The starting design is a 70-residue minibinder that lays a strand along an exposed strand of its target, with a helix on either side adding side-chain contacts. The target is a 100-residue sequence from a class III-fold, pyridoxal phosphate-dependent aminotransferase of Candidatus Methylacidithermus pantelleriae. All structures and effects on binding described here are inferred by computation, not observed.

Target: MPEKGRLLLERLVGLASRFSILRAPRGLGLLAGVDVVDNNGRADPQKAIQIAKRLLERGLVLVPSGVKGSSLSFCPPLTIRRKELQWALEELERVLGSMA

Starting binder: DPQEEFVRQMREKIVELLGPEAAARTLFFPVEFPDPGLSDEEFIDRYLRLMIRVLREKRDRIRARQRARQ

Structure prediction before any mutation:
Amino acid sequence: MPEKGRLLLERLVGLASRFSILRAPRGLGLLAGVDVVDNNGRADPQKAIQIAKRLLERGLVLVPSGVKGSSLSFCPPLTIRRKELQWALEELERVLGSMA
Amino acid sequence: DPQEEFVRQMREKIVELLGPEAAARTLFFPVEFPDPGLSDEEFIDRYLRLMIRVLREKRDRIRARQRARQ
């Protein structure tokens, strides 16, 4: 359980360092999140929706959250397999790369 | 529960539009919704409509690709 939460947060931190549209990676256990921003660092809910749509095309369903609808939140079931979590993060990386 | 209803409706639409194997391969990350101006139900309903459009567009692209190969 703690290892999966660490993996999730570490991967989000890594993605935020590589992709400037992500900010403020955060997490507590398997509840994790990151903000989606524009080139000026302002909340960008349209980009968050684009990410969600592209993830849906790849078989991953998540819903943007947060006050402005510009956060990506991850609350996988406690029974998620490590391989499923890794796959989800790889798909997110591919989507982010296609938007860079 | 609105999140369970969202998941149920999304799965039904994936089965309808893309087939049961696509639905079986789909991973859901349901999330807690902070909602500063909409109820959870209103937010989920709006978002569900957007996502169903994405699924229809994917189905249409798959069908077009299949026709082009025939």

The binder's Leu27 and Phe29 form backbone hydrogen bonds with the target's Val61. From the first helix, Phe6 and Met10 reach a greasy target surface formed by Leu56, Val61 and Val63. The third helix also covers part of this surface and ends its contacts with a salt bridge from Arg61 to the target's Glu57. Each variant is compared with the parent sequence, meaning the best design up to that point.

L27H is predicted to be harmful. Histidine keeps the backbone bonds to the target's Gly59 and Val61 and still meets Glu84 and Trp87, but gives up leucine's contact with Leu60. A polar ring probably suits this partly hydrophobic site less well.

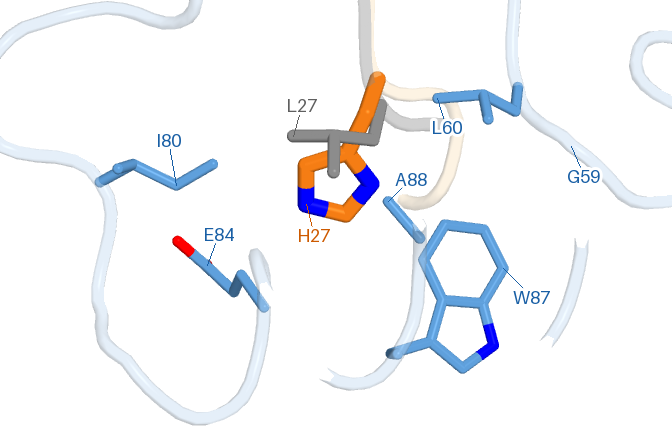
L27H near target Leu60, Glu84 and Trp87, with the old side chain gray, the new one orange and target residues blue. Throughout, dashed lines are the polar contacts of just the one model drawn; only those that persist from model to model count as bonds in the text.

Made together, V54Y, L55E and K58N are predicted to be very harmful, and no reliable complex emerges. In the parent, Val54 and Leu55 cover the target's Leu56, while Lys58 bonds to the backbone of Glu57. Added bulk, a charge against leucine or the shortened reach could each be responsible.

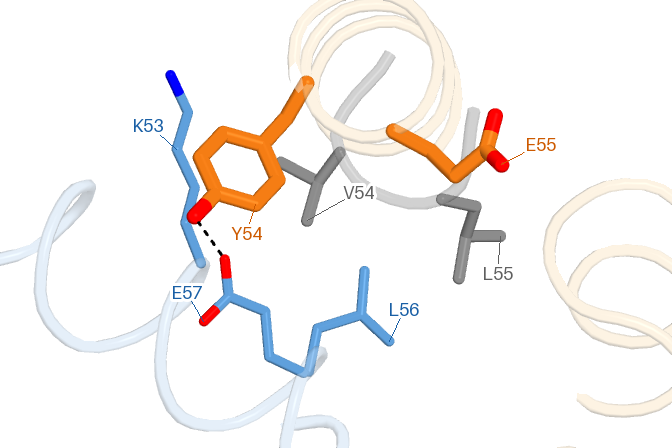
V54Y and L55E beside target Lys53, Leu56 and Glu57.

The combination of P30G, F43Y and L55E is also predicted to do great harm, leaving the binder's placement uncertain. Pro30 only grazes the target's Cys75, whereas Phe43 rests on Val63 and Leu55 on Leu56. L55E is shared with the previous variant, which makes it a suspect without isolating it.

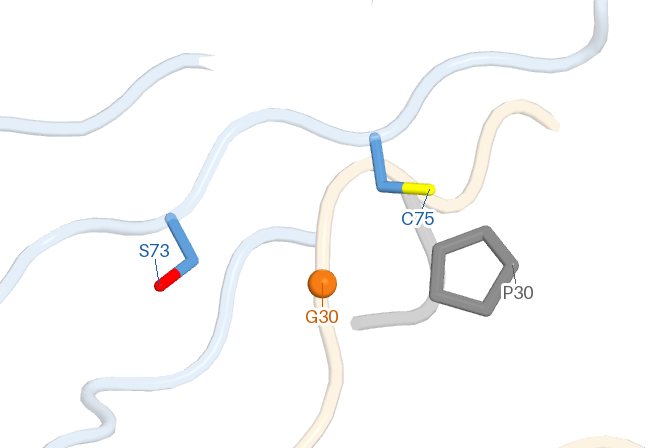
P30G with target Ser73 and Cys75.

P34E is predicted to be harmless but brings no gain, and is not kept. This loop proline has no persistent contact with the target, and glutamate merely brushes Gly66 and Val67.

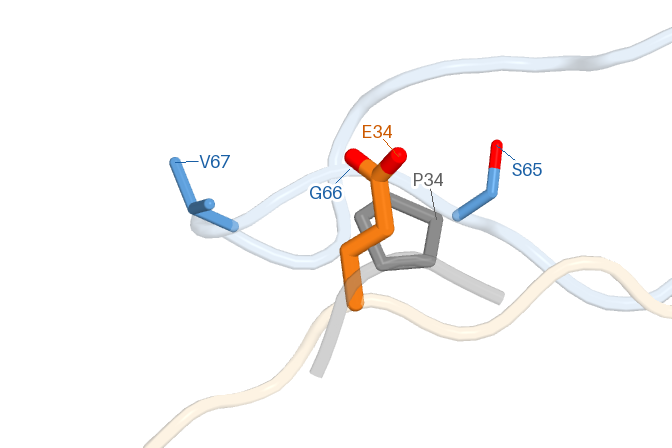
P34E near target Ser65, Gly66 and Val67.

For F43D, the predicted effect is harmful. The phenylalanine ring lies against the target's Val63, and aspartate, short and charged, makes no lasting contact in its place. The likely cost is the lost hydrophobic cover.

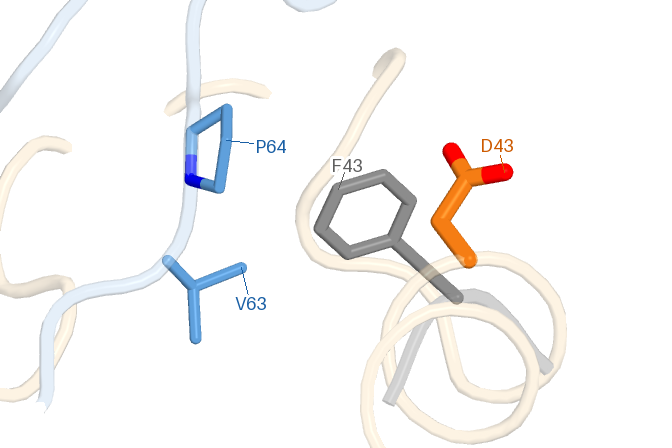
F43D beside target Val63 and Pro64.

F6S is predicted to be severely harmful, with no dependable binding arrangement. Phe6 spans the target's Val61 and Val63, and a small, polar serine presumably leaves both poorly covered.

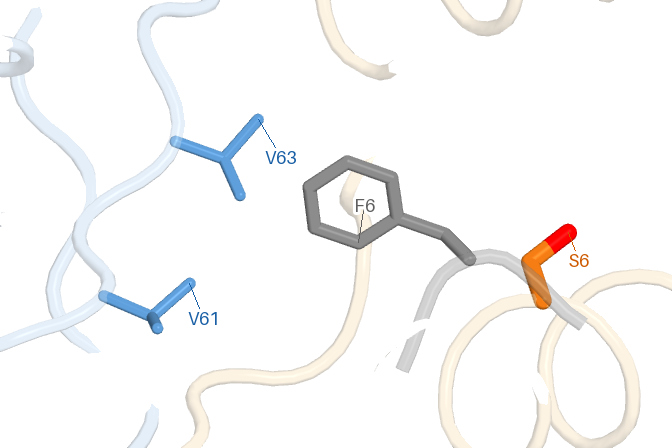
F6S opposite target Val61 and Val63.

Great harm is likewise predicted for L27E, which cannot be placed on the target with confidence. Glutamate would bring a negative charge to where leucine meets the target's Leu60, Trp87 and Glu84. Burying that charge beside another acid may explain why it fares worse than histidine.

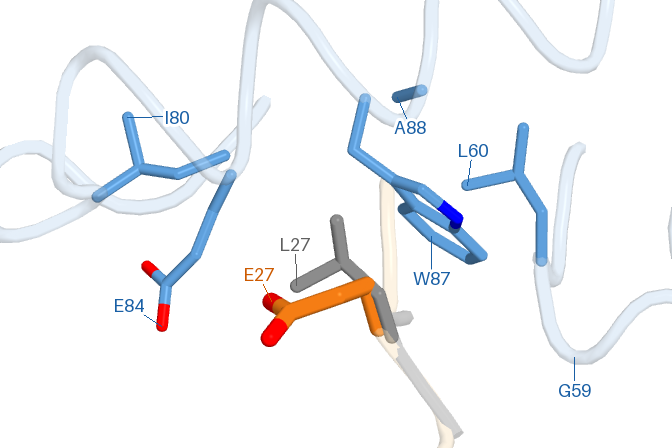
L27E among target Leu60, Glu84 and Trp87.

P30R is predicted to be helpful and enters the parent sequence. Where proline only skimmed the target's Cys75, arginine lies against it and forms a backbone-to-backbone hydrogen bond. The binder's Leu27 also picks up the target's Pro77. Proline has no amide hydrogen to donate, so the benefit may owe more to freeing the strand's backbone than to arginine's charge.

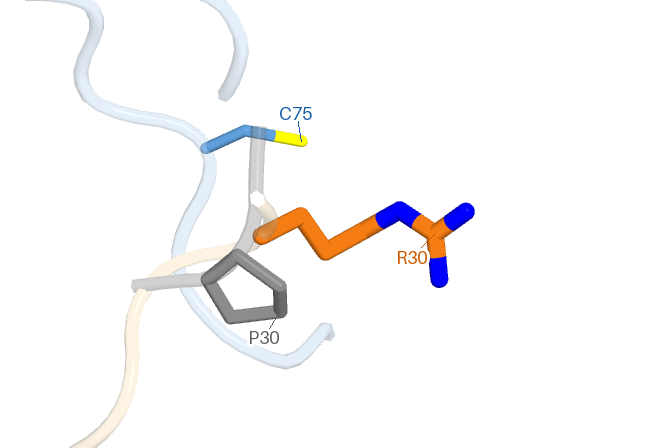
P30R next to target Cys75.

L55F is predicted to be very harmful, yielding no trustworthy complex. Leu55 meets the target's Leu56, and although phenylalanine is also hydrophobic, its rigid ring may not fit the space. Both variants with glutamate here fared badly too, consistent with a need for leucine's shape as well as its greasiness.

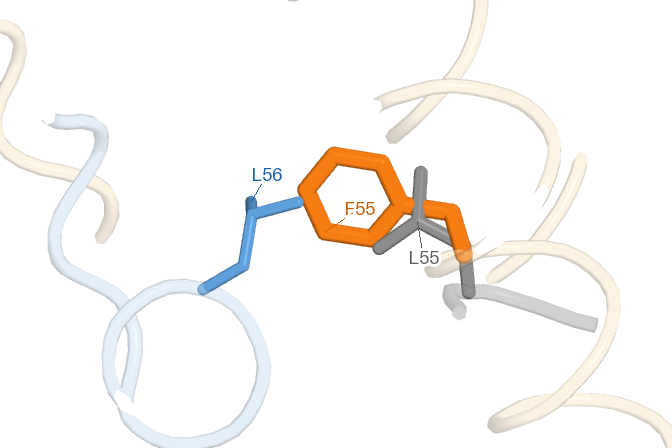
L55F facing target Leu56.

The prediction for E32A is harmless, with no advantage, so glutamate stays. Glu32 hydrogen-bonds to the target's Ser65 and Ser73, while alanine instead touches the target's Leu31. Either those bonds are worth little or the new contact offsets their loss.

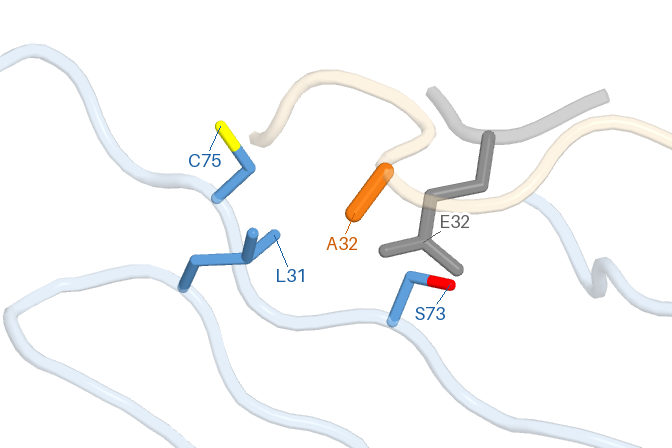
E32A with target Leu31, Ser73 and Cys75, the old binder overlaid on the new pose.

R46A is predicted to be strongly harmful, although neither arginine nor alanine holds a contact with the target. Elsewhere, the binder's Tyr47 gains a hydrogen bond to the backbone of the target's Leu62, and Met51 reaches the target's Lys53. The binder's Arg53 also no longer sits close to that like-charged lysine. These differences look favorable and do not explain the outcome.

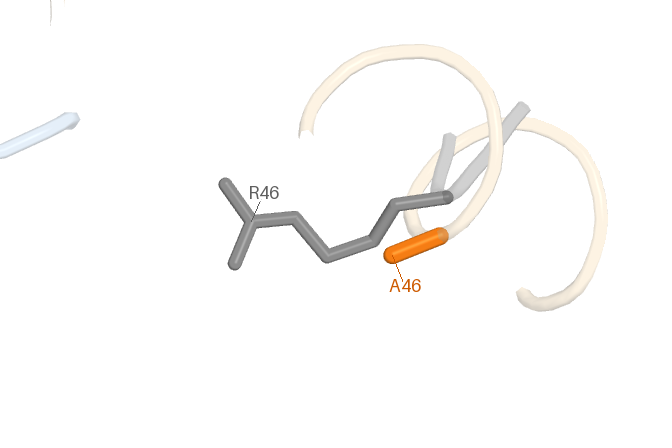
R46A, with no target residue close enough to draw.

P36D is predicted to be helpful and is carried forward. Neither residue touches the target consistently at this stage, but the neighboring Asp35 gains a backbone bond to the target's Gly66, perhaps because the loop is freer without proline. The binder's Tyr47 now meets Ile49 and bonds to the backbone of Leu62, and its Arg53 is no longer near the target's Lys53. That Tyr47 bond and the charge separation also appear with R46A, so they alone cannot account for the gain.

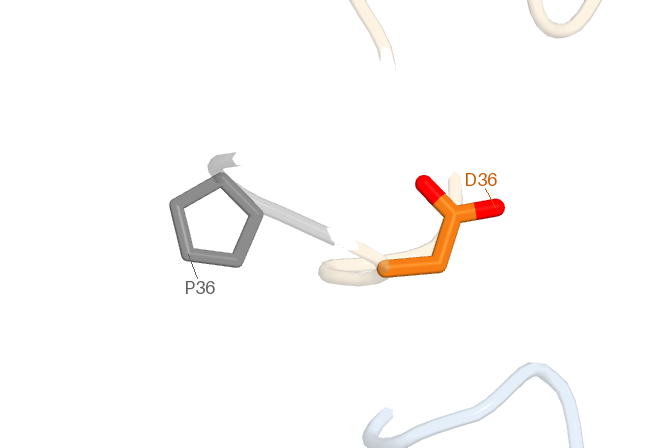
P36D, with the old binder overlaid on the new pose and no target residue near enough to show.

Together, F29I, I44E and R65I are predicted to be very helpful, and all three join the parent sequence. Isoleucine at 29 keeps the target's Leu60 and Pro76, relinquishes Phe74, Cys75 and Ala88, and adds a backbone bond to Val63 alongside the one to Val61. Glu44 lightly touches Pro64 and Gly66, which Ile44 did not, while binder position 65 stays clear of the target.

The binder also settles differently. Its Gln3 bonds to the backbone of the target's Ser65 and its Phe6 reaches Pro64, at the expense of some contacts from Leu27, Val31 and Pro34. A smaller, strand-favoring isoleucine may allow longer strand pairing, but no single change can be credited.

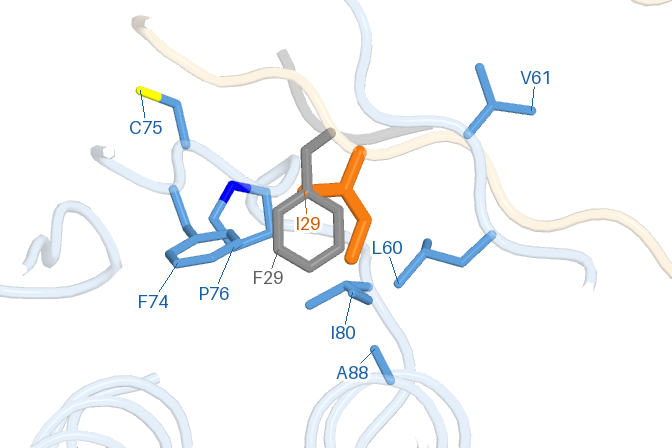
F29I among target Leu60, Val61, Phe74 and Pro76.

V54L is predicted to be very harmful, and the model finds no convincing way to seat the binder. Val54 nestles among the target's Lys53, Leu56 and Glu57. Even one extra carbon with different branching seems too much here, in keeping with the earlier variant carrying tyrosine.

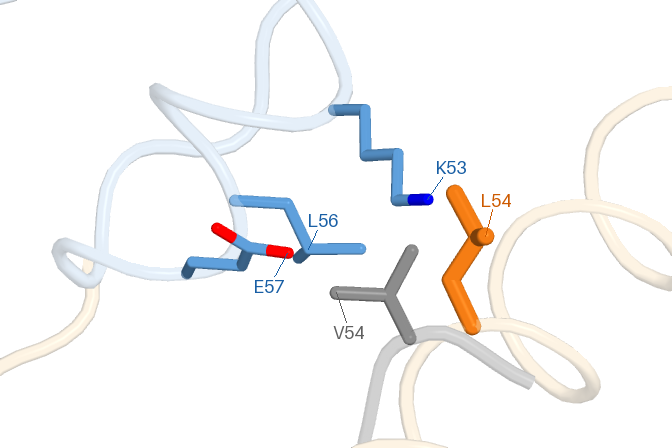
V54L beside target Lys53, Leu56 and Glu57.

L27F comes out as harmless in the prediction, but no better, and leucine remains. Phenylalanine preserves the backbone bonds and the contacts with the target's Leu60 and Glu84, trading Trp87 for Ile80. Taken with histidine and glutamate, this suggests that hydrophobicity matters more here than exact shape.

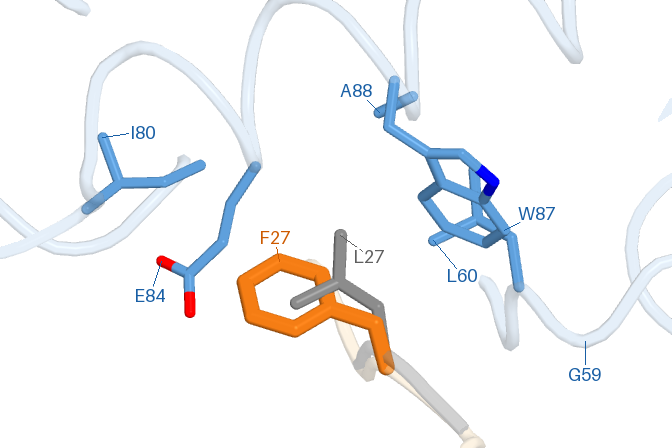
L27F near target Leu60, Ile80, Glu84 and Trp87.

F28Y is predicted to be highly harmful. Phe28 covers the target's Val61 and Val63, but tyrosine retains only Val61. The binder moves, bringing Ile29 to Phe74 and Phe43 to Val63, while Gln3 loses Ser65 and Phe6 loses Pro64. The added hydroxyl is probably hard to accommodate in this nonpolar cluster.

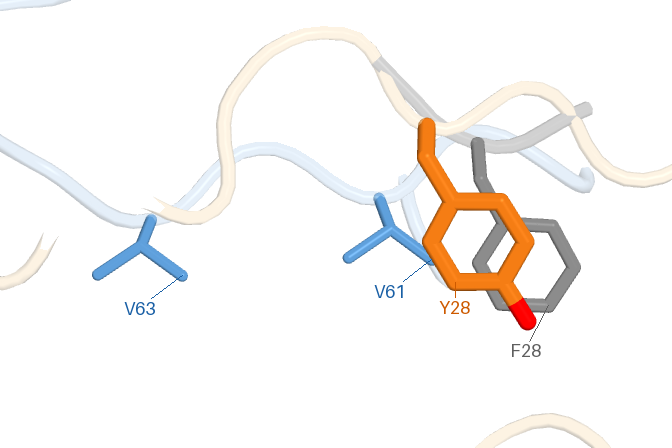
F28Y over target Val61 and Val63.

M10L, too, is predicted to do serious harm. Methionine bridges the target's Leu56 and Val61, whereas leucine reaches only Val61. The binder again repositions, and despite new contacts from Thr26, Ile29 and Phe43, Gln3 leaves Ser65 and Phe6 leaves Val61. Methionine's length and flexibility appear to matter.

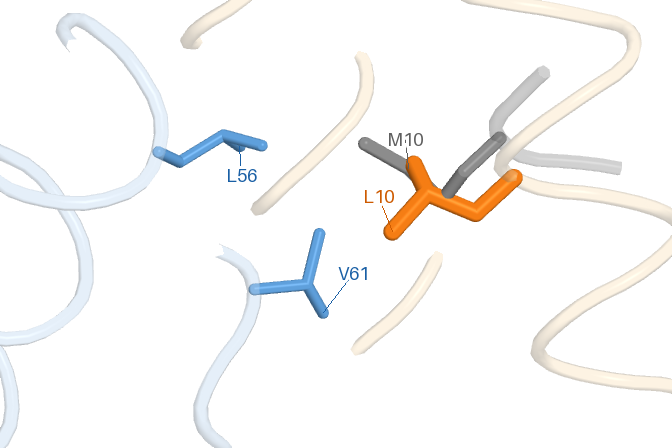
M10L with target Leu56 and Val61.

With F33I, the predicted effect is very harmful, and no credible complex forms. In the parent, Phe33 sits in a pocket lined by the target's Ala48, Ile49, Ala52, Leu62, Pro64 and Leu72, and its backbone bonds to Gly69. The shorter, branched isoleucine probably cannot fill that space.

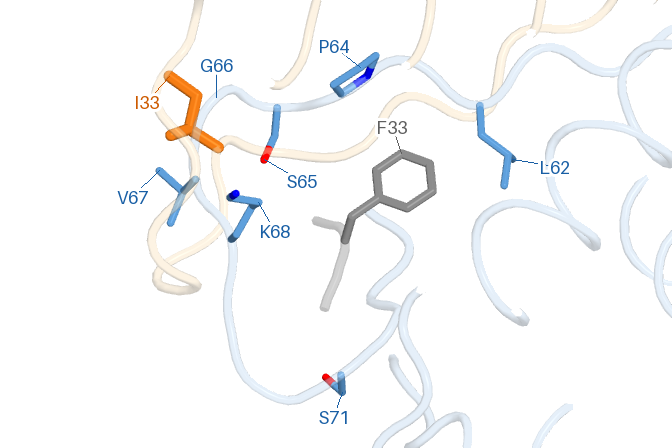
F33I near target Leu62, Pro64 and Ser71, with the variant overlaid on the earlier design's pose.

F43M is predicted to be very harmful. Phe43 by now contacts the target's Ile49, Pro64 and Lys68, and methionine holds none of them. The binder slips, gaining contacts with Phe74 and Val63 but losing those of Gln3 with Ser65 and Phe6 with Pro64. Since aspartate also loses contact here, the broad aromatic ring seems to be what counts.

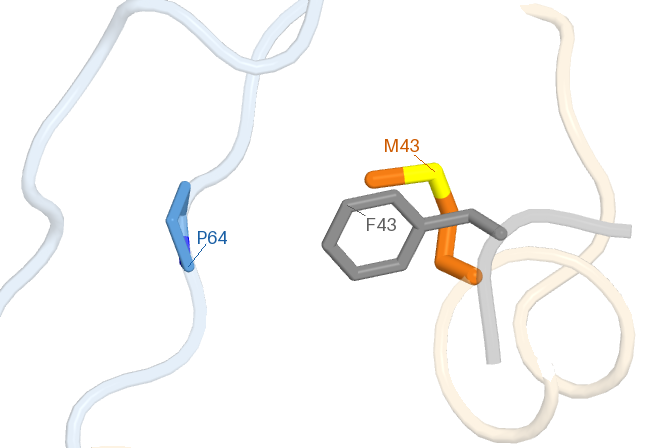
F43M beside target Pro64.

The best design overall carries F29I, P30R, P36D, I44E and R65I. It is predicted to be a large improvement on the start, with a confidently modelled interface.

Final binder: DPQEEFVRQMREKIVELLGPEAAARTLFIRVEFPDDGLSDEEFEDRYLRLMIRVLREKRDRIRAIQRARQ

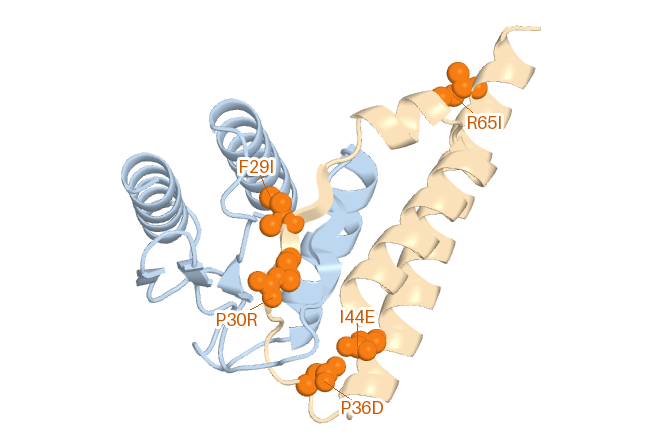
The final complex, with the target pale blue, the binder pale orange and side chains that differ from the start as orange spheres.

The predictions favor a binder whose strand, at positions 27 to 32, pairs with the target's backbone at Gly59, Val61, Val63 and Ser65, and also at Ser73 and Cys75. Position 27 needs a hydrophobic side chain, leucine or phenylalanine, and position 30 does better with arginine than proline. Isoleucine at 29 belongs to the best arrangement, though it is untested alone. In the following loop, Phe33 fills a hydrophobic pocket, and Asp36 ends up in a salt bridge with the target's Lys68.

Around the strand, the predictions favor closely fitted nonpolar side chains: Phe6 and Phe28 over the target's Val61 and Val63, Met10 between Leu56 and Val61, Phe43 against Ile49 and Pro64, and Val54 and Leu55 around Leu56. They argue against polar or charged residues at binder positions 6, 27 and 43, extra bulk at 54 and 55, and even conservative swaps at 10, 28 and 33. Arg46 is worth keeping although its role is unexplained.